Scientist: A phenylalanine on one strand of our target, a Basidiomycota flavoprotein, lies right beneath the helix of a 63-residue minibinder.

The target sequence is: MHGNKAPIASYPVVKPDDLTRFDGFVMGFPTRYGRAPAQVSSFFDATGGLWMKGALVGKFATVFTSTASQHGGQETTALTTMPFFAHHGIIYVPIGFQNKELSDIATVGGGSAWGGGTVAGGDGALQPTSNDLAVAKGQGTFFAKVVGQYVKGAQ

The starting binder is: QDPEYAVARSAPSSDGSVAYAVIDLGIPVFSIPSDDPADDALVERLQELAEEIVEGILEELDQ

Here is the predicted structure of the unmutated complex.
């Protein structure tokens, strides 16, 4: 029984200016041919005013993704987002291999050293494994620790 | 379709509170008609992962 989160229709729709309200953000998007879908690029394209002000400098980001297949963009989807973070001065937080579930070679895994992930299969039938969920939870915990230490240290 | 997000909340505000966003940018396929069930599943899986990420954030904030 995971924490009670509202269904996606209950969540506020994010706009680029909303990023200024957070010290860190965890961005999730499905892969399209190993990179984020075009709609994510459109979201990024709308950040020009934030870039001019340096409004995102020193904020933190990390990425999670979903793929239809193994070898389907588990690493490259996050990797190809790095130029956007770098141009804004956003600090990326990878997870490395601190979550032992990433080392499991007995089951299909969707995550990577960059962040959480899951493989849905070509017909969409695969559910996130317990390993995928553990990695996602660990990503959240580590991200909160890193950002929290930074904010407290900067006071 | 517009991006959506889950917001993880800190404890009641004080100076130095950390604010997080978990942004689920699930994207329907709309430039190519899709009845591919994997497309819908990819978005649903992001929501499932986002819930666990938020749980991890909230557990850290409880410390």

What holds them together?

Colleague: Every structure and binding effect here is computed, and none is measured. That phenylalanine is target F64, contacted by binder L46, L49, A50 and I53. Farther along the helix in either direction, binder D39 and E59 form salt bridges with target R32 and K137. Each mutant is compared with the parent sequence, meaning the best binder so far.

Scientist: Do Y20Q and R45L together affect binding?

Colleague: They don't appear to in the prediction. Binder L45 keeps arginine's packing against target T118, Q127 and P128, but cannot hydrogen-bond to the backbone of target G124 and L126. The pose shifts and binder F30 reaches target V14 and F43, which may compensate.

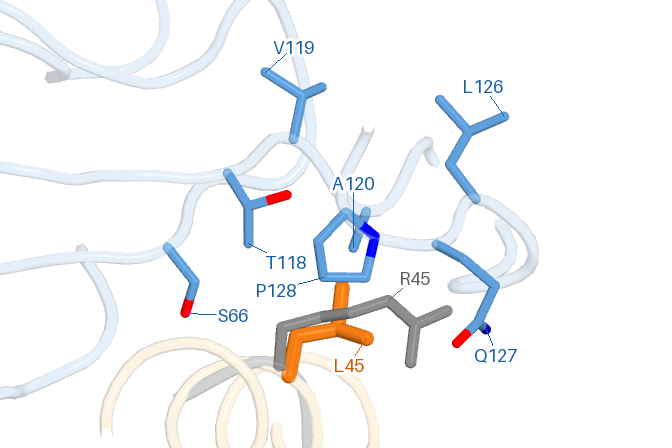
R45L near target T118, Q127 and P128, with the old side chain gray, the new one orange and target residues blue. Each close-up shows one of several predicted models, with close polar atoms joined by dashes; some don't hold up in repeat predictions, and the text doesn't count them.

Scientist: Is Y5L with E52N an improvement or a regression?

Colleague: Neither; it is predicted to perform on par. On the helix, binder N52 still meets target L133 and K137 but lets go of A136, so the negative charge seems dispensable. Binder L5 loses a faint contact with target Y11.

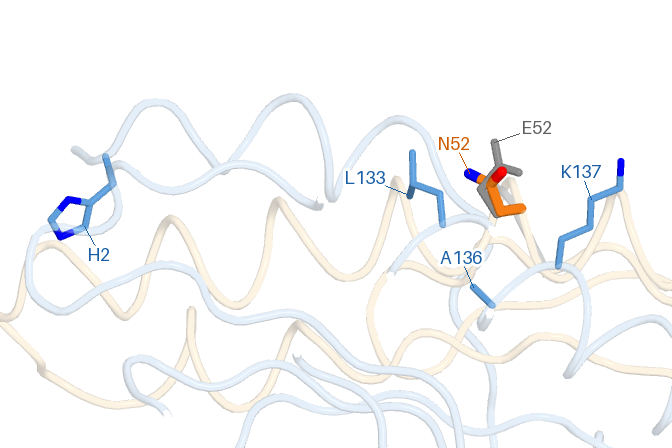
E52N beside target L133, A136 and K137.

Scientist: How would you classify L42F with R45F for affinity?

Colleague: As affinity-reducing, by prediction. Binder L42 rests against target P30, S66 and T67, with a backbone hydrogen bond to S66. Phenylalanine keeps T67 but moves toward target A68 and A120, while binder F45 forfeits arginine's hydrogen bonds. The rings may be too bulky together.

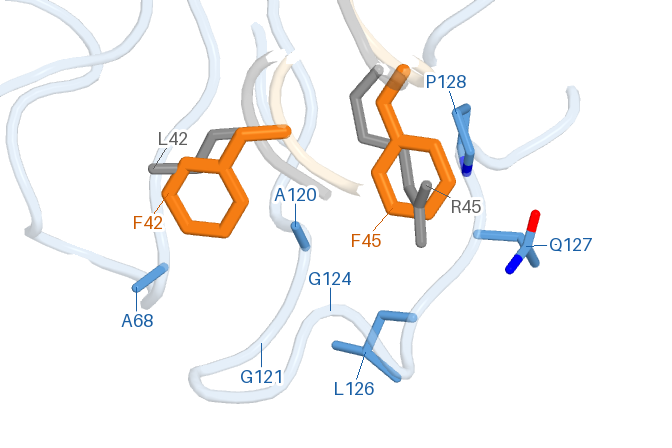
L42F and R45F near target A68, A120 and P128.

Scientist: Does A21V with A38D change binding?

Colleague: It seems to: predicted binding weakens. The pose shifts, but neither binder position has a steady target contact before or after, so the contacts don't explain it.

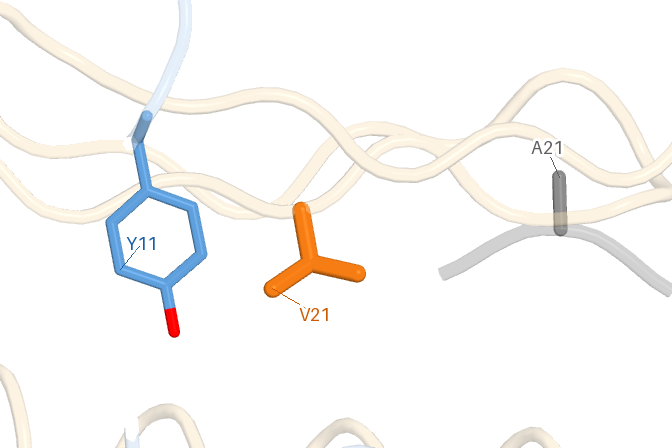
A21V near target Y11, with the old binder laid onto the new pose.

Scientist: Is E4I with D24S a step forward or back?

Colleague: Neither, in the model. Binder I4 gains backbone pairing with target V14 and packs against F43, while binder S24 only grazes target G28 and F64. The pose shifts with no net benefit.

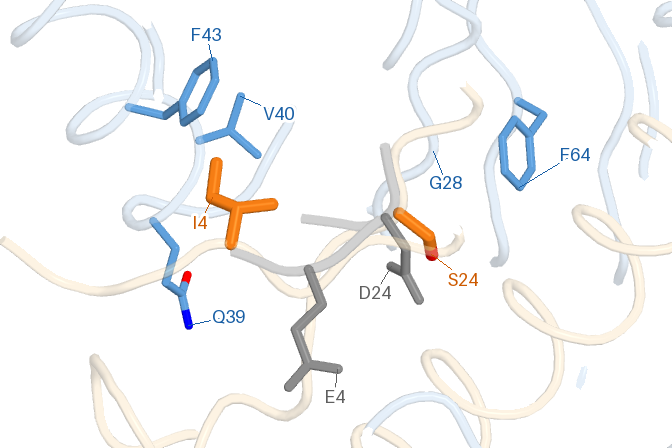
E4I and D24S near target G28, F43 and F64, with the old binder laid onto the new pose.

Scientist: Classify V18L with A19K for me.

Colleague: Neutral for predicted affinity. Both positions, at the start of the binder's second strand, go from no steady contact to engaging the target: L18 against target G148 and V151, and K19 against target F22 and the D23 backbone. More contact is not automatically better.

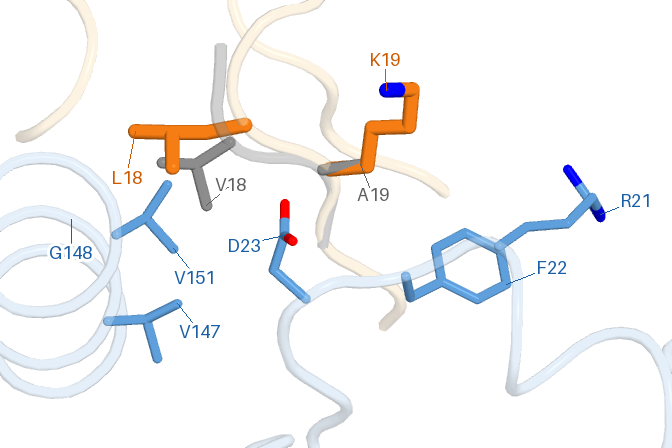
V18L and A19K near target F22, D23, G148 and V151.

Scientist: Tell me whether P3K with A21L affects binding.

Colleague: The prediction suggests not. Binder L21 newly nestles against target V14 and F22 and pairs with the V26 backbone. Binder position 3 stays without a steady contact.

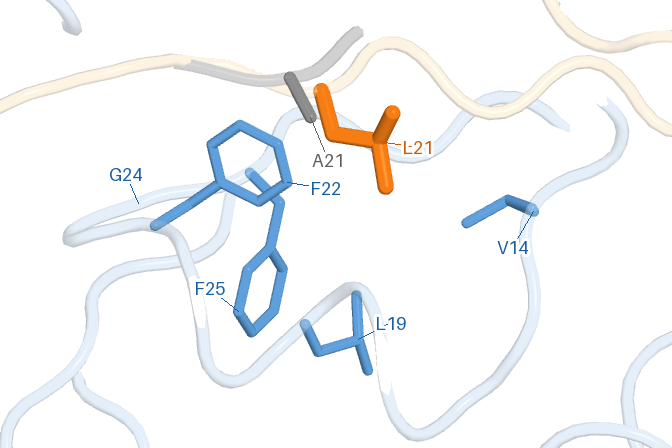
A21L beside target V14 and F22.

Scientist: Is Q47M with G56D better or worse than the parent sequence?

Colleague: A large predicted regression. No reliable bound arrangement emerges. In the parent, binder Q47 merely brushes target I8, while binder G56 makes a backbone hydrogen bond to target T141. Aspartate may not fit where the helices approach so closely, though the mutations aren't separated.

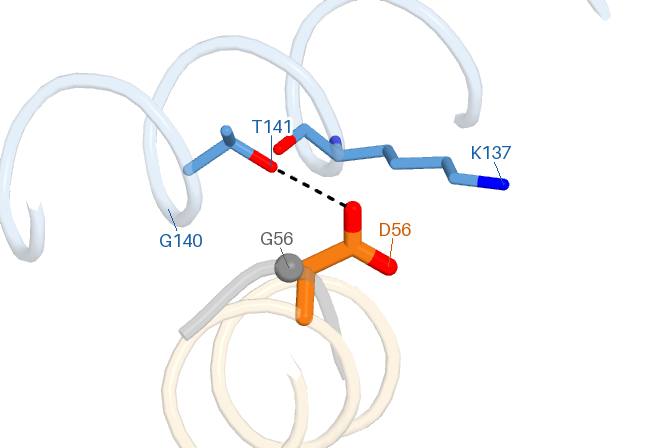
G56D beside target K137, G140 and T141.

Scientist: Is A19R with R45H enhancing, reducing or neutral?

Colleague: Predicted to be affinity-enhancing, so it becomes the parent sequence. Binder H45 gives up arginine's hydrogen bond to target G124, keeps the one to L126 and adds one to T118; a compact polar ring may suit this spot. Binder R19, unlike alanine, lies against target F22 and pairs with the D23 and G24 backbone, extending the target's sheet. The pose shifts, and binder Y20 hydrogen-bonds to the backbone of target G148. Neither mutation can take sole credit.

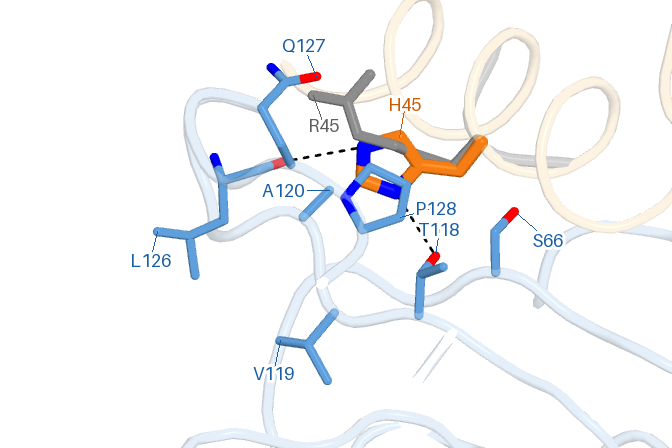
R45H among target T118, A120, L126 and P128.

Scientist: Does A6S with I27G alter binding?

Colleague: It seems to: predicted binding improves, and both mutations join the parent sequence. Yet binder S6 loses alanine's contacts with target V14 and F43, and binder G27 loses isoleucine's with target I8. The gains lie elsewhere, with binder F30 meeting target P37 and binder S31 hydrogen-bonding to target Q39. Glycine may let that loop settle differently, but its effect isn't isolated.

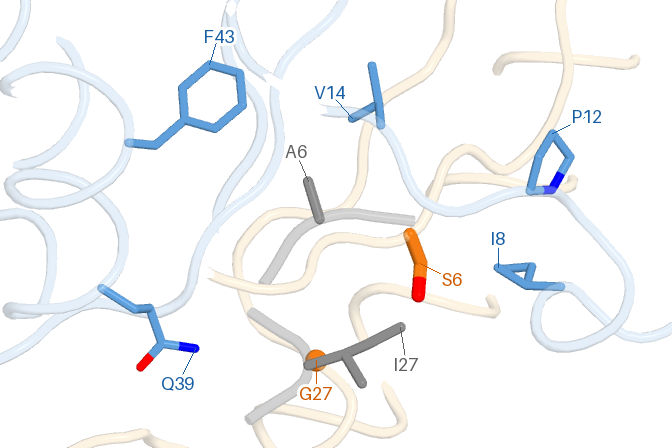
A6S and I27G near target I8, P12, V14, Q39 and F43.

Scientist: Is L25I with S34G an improvement or a regression?

Colleague: A predicted regression. Binder L25 sits against hydrophobic target F29, V40 and F43. Isoleucine, branching nearer the backbone, loses F29 and the backbone hydrogen bond to target Q39, and binder F30 leaves target P30 and R32. Shape may matter here, although G34 could also loosen the binder's loop.

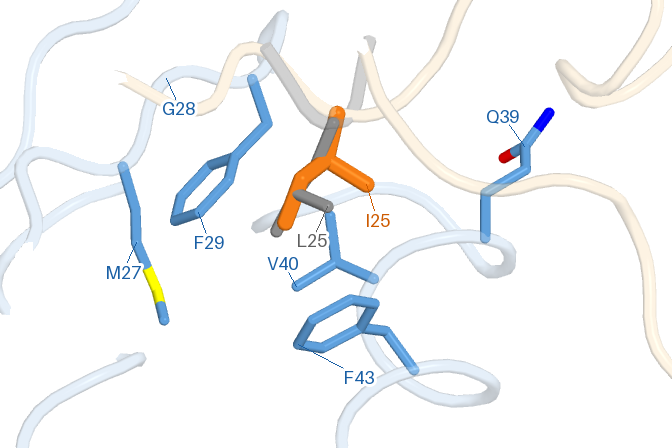
L25I among target F29, Q39, V40 and F43.

Scientist: How do you classify A38F with H45P?

Colleague: Strongly affinity-reducing, in the prediction. Binder P45 loses histidine's hydrogen bonds and its packing with target T118 and Q127, and proline probably distorts the helix. Binder F38 puts a large ring against target A68, where alanine only skims the surface.

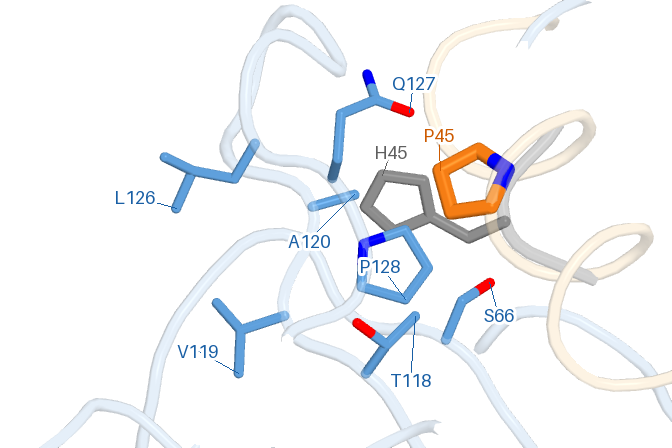
H45P near target T118, A120, Q127 and P128.

Scientist: Do A8V and E51I make a difference to binding?

Colleague: They aren't predicted to. Binder V8, on the first strand, picks up target I8, while binder I51 loses glutamate's contact with target K5. This edge of the site looks tolerant.

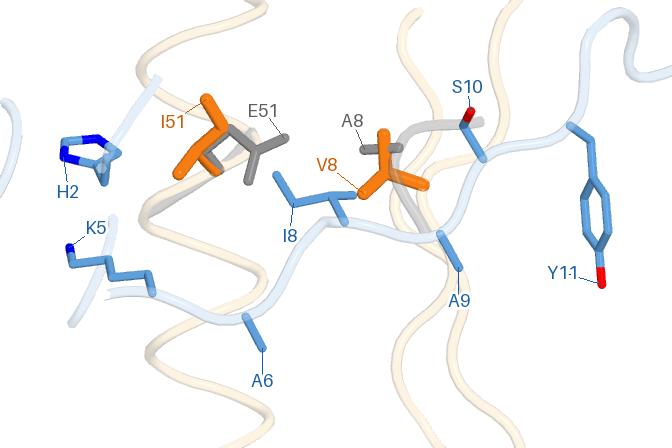
A8V and E51I near target K5, I8 and Y11.

Scientist: Does F30W with P33I come out ahead or behind?

Colleague: Behind, for predicted binding. Binder W30 keeps target P30 and P37 but trades R32 for Q39, and binder V29 and S31 lose their backbone hydrogen bonds to that glutamine. The larger ring, or the loss of proline's rigidity, may rearrange the loop.

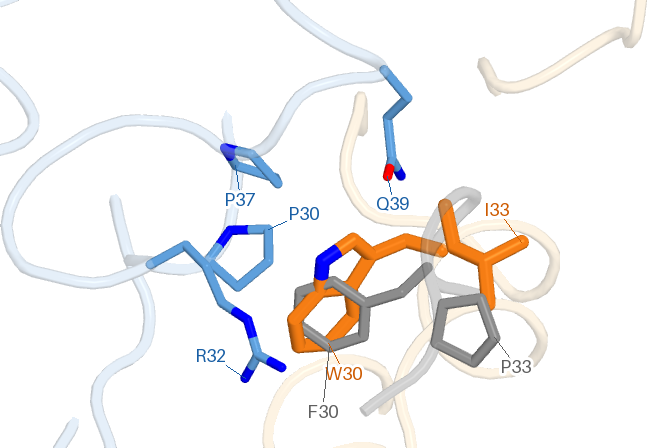
F30W and P33I near target P30, R32, P37 and Q39.

Scientist: Which affinity class fits A38D with H45R?

Colleague: Affinity-reducing, by a large predicted margin. Binder R45 regains its hydrogen bond to target G124 but loses histidine's to T118, and binder L25 and V29 lose theirs to target Q39. Binder D38 has no steady contact. A38D also features in an earlier weaker mutant, so the reversion can't take all the blame.

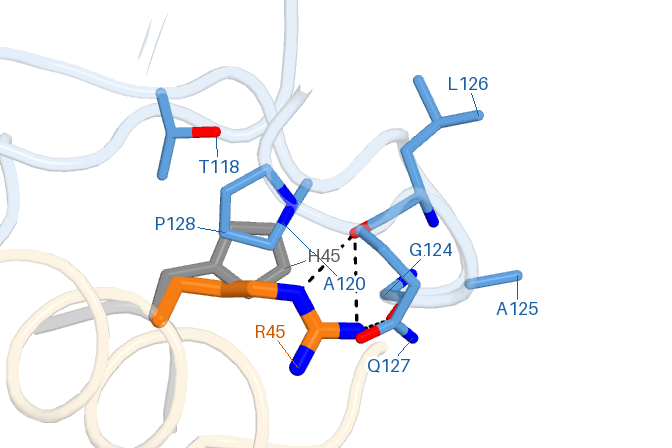
H45R near target T118, G124 and L126.

Scientist: Tell me whether I23E with I57F affects binding.

Colleague: It seems to: predicted binding weakens sharply. Binder I23 packs against target V14 and pairs with the V26 and G28 backbone; glutamate does neither, plausibly because charge is unwelcome in this hydrophobic spot. Binder F57 adds target V26 and F143 to isoleucine's contacts, but the pose shifts and binder R19 loses its pairing with target D23.

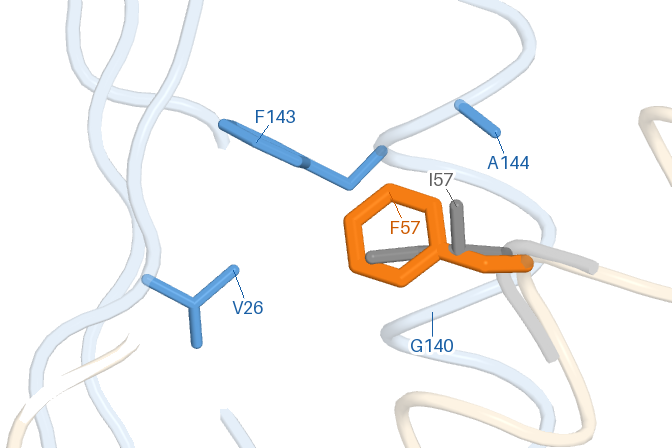
I57F among target V26, G140, F143 and A144.

Scientist: Is L25N with Q47R an improvement or a regression?

Colleague: A regression, as modelled. Binder N25 keeps its backbone pairing with target G28 but loses V40 and F43, as one might expect of a smaller, polar side chain. Binder R47 meets target I8 just as glutamine does, which makes position 25 the likelier cause.

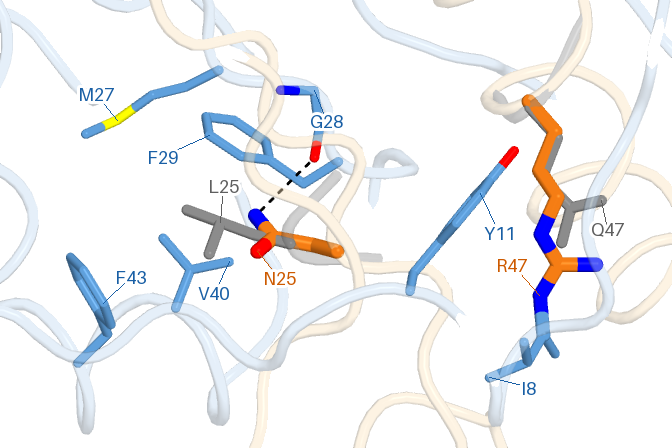
L25N and Q47R near target I8, F29, V40 and F43.

Scientist: Classify Y5G with E52I.

Colleague: Neutral, in the prediction. Binder G5 loses tyrosine's packing against target V14 and F43 and its hydrogen bond to the F43 backbone. Binder I52 adds target A136 to its contacts with L133 and K137. The changes may cancel, or both positions may be forgiving.

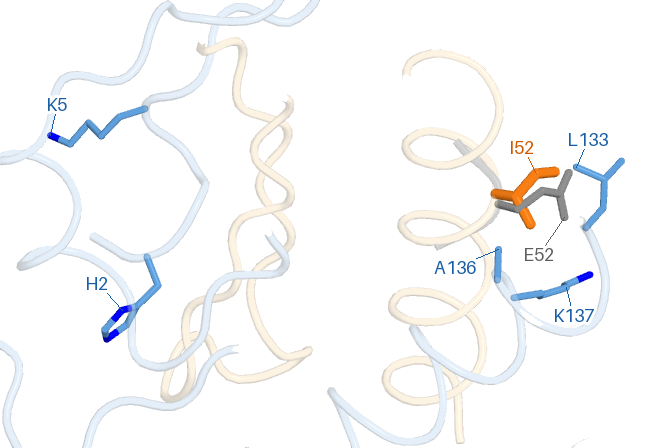
E52I beside target L133, A136 and K137.

Scientist: Does R19I with Y20F affect binding?

Colleague: It seems to: predicted binding falls steeply. Binder Y20 lies against target F143, A144 and V147 and hydrogen-bonds to the backbone of A144 and G148, which phenylalanine's side chain cannot do. Binder I19 loses arginine's contacts with target F22, D23 and G24. Both new residues only brush the region around target G28, suggesting a displaced strand.

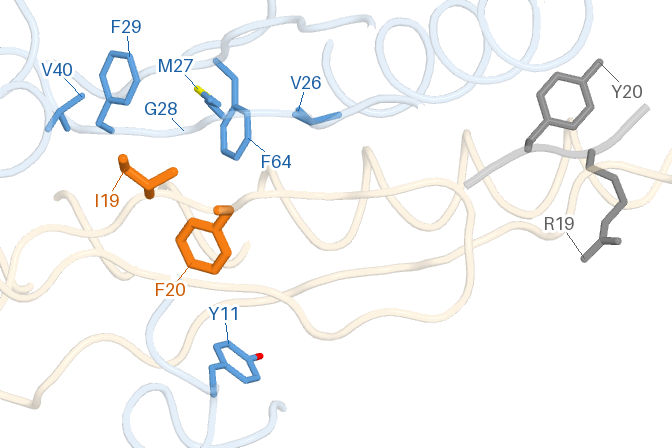
R19I and Y20F near target M27, G28 and F29, with the old binder laid onto the new pose.

Scientist: Which design is best overall?

Colleague: The one carrying A19R, R45H, A6S and I27G. It has a confidently modelled interface and is predicted to bind far better than the start.

Its sequence is: QDPEYSVARSAPSSDGSVRYAVIDLGGPVFSIPSDDPADDALVEHLQELAEEIVEGILEELDQ

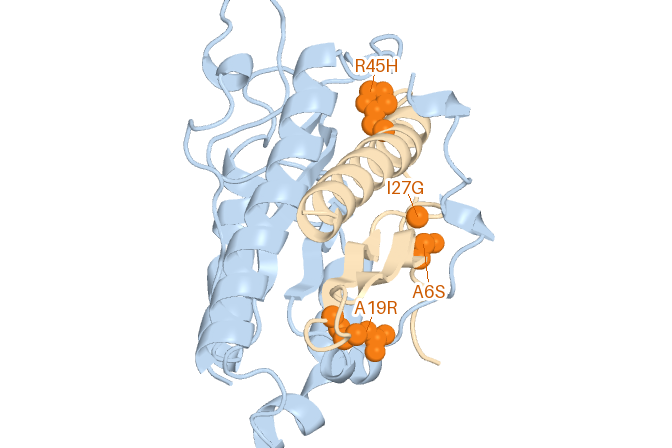
The final complex, with the target pale blue, the binder pale orange and side chains that differ from the start as orange spheres.

Scientist: So what does this target want from a binder?

Colleague: The predictions favor a helix, a strand and a loop working together, though paired mutations leave individual contributions uncertain. On the binder's helix, hydrophobic L46, L49 and I53 cover target F64, and L42 meets target P30. Histidine is favored at 45, hydrogen-bonding to target T118 and L126, while D39 and E59 supply salt bridges.

The binder's second strand pairs with the target backbone from D23 to G28, with R19 against target F22, Y20 offering a hydroxyl to the target's helix, and hydrophobic I23 against target V14. In the loop, the predictions favor L25 against target F29, V40 and F43, glycine at 27, and F30 against target P30 and P37.

Binder positions 5, 51 and 52 look more permissive. The changes to avoid, judging by the weaker mutants, are charge at 23 or 56, aspartate or bulk at 38, larger rings at 30 or 42, proline at 45, isoleucine or asparagine at 25, and losing R19 and Y20 together.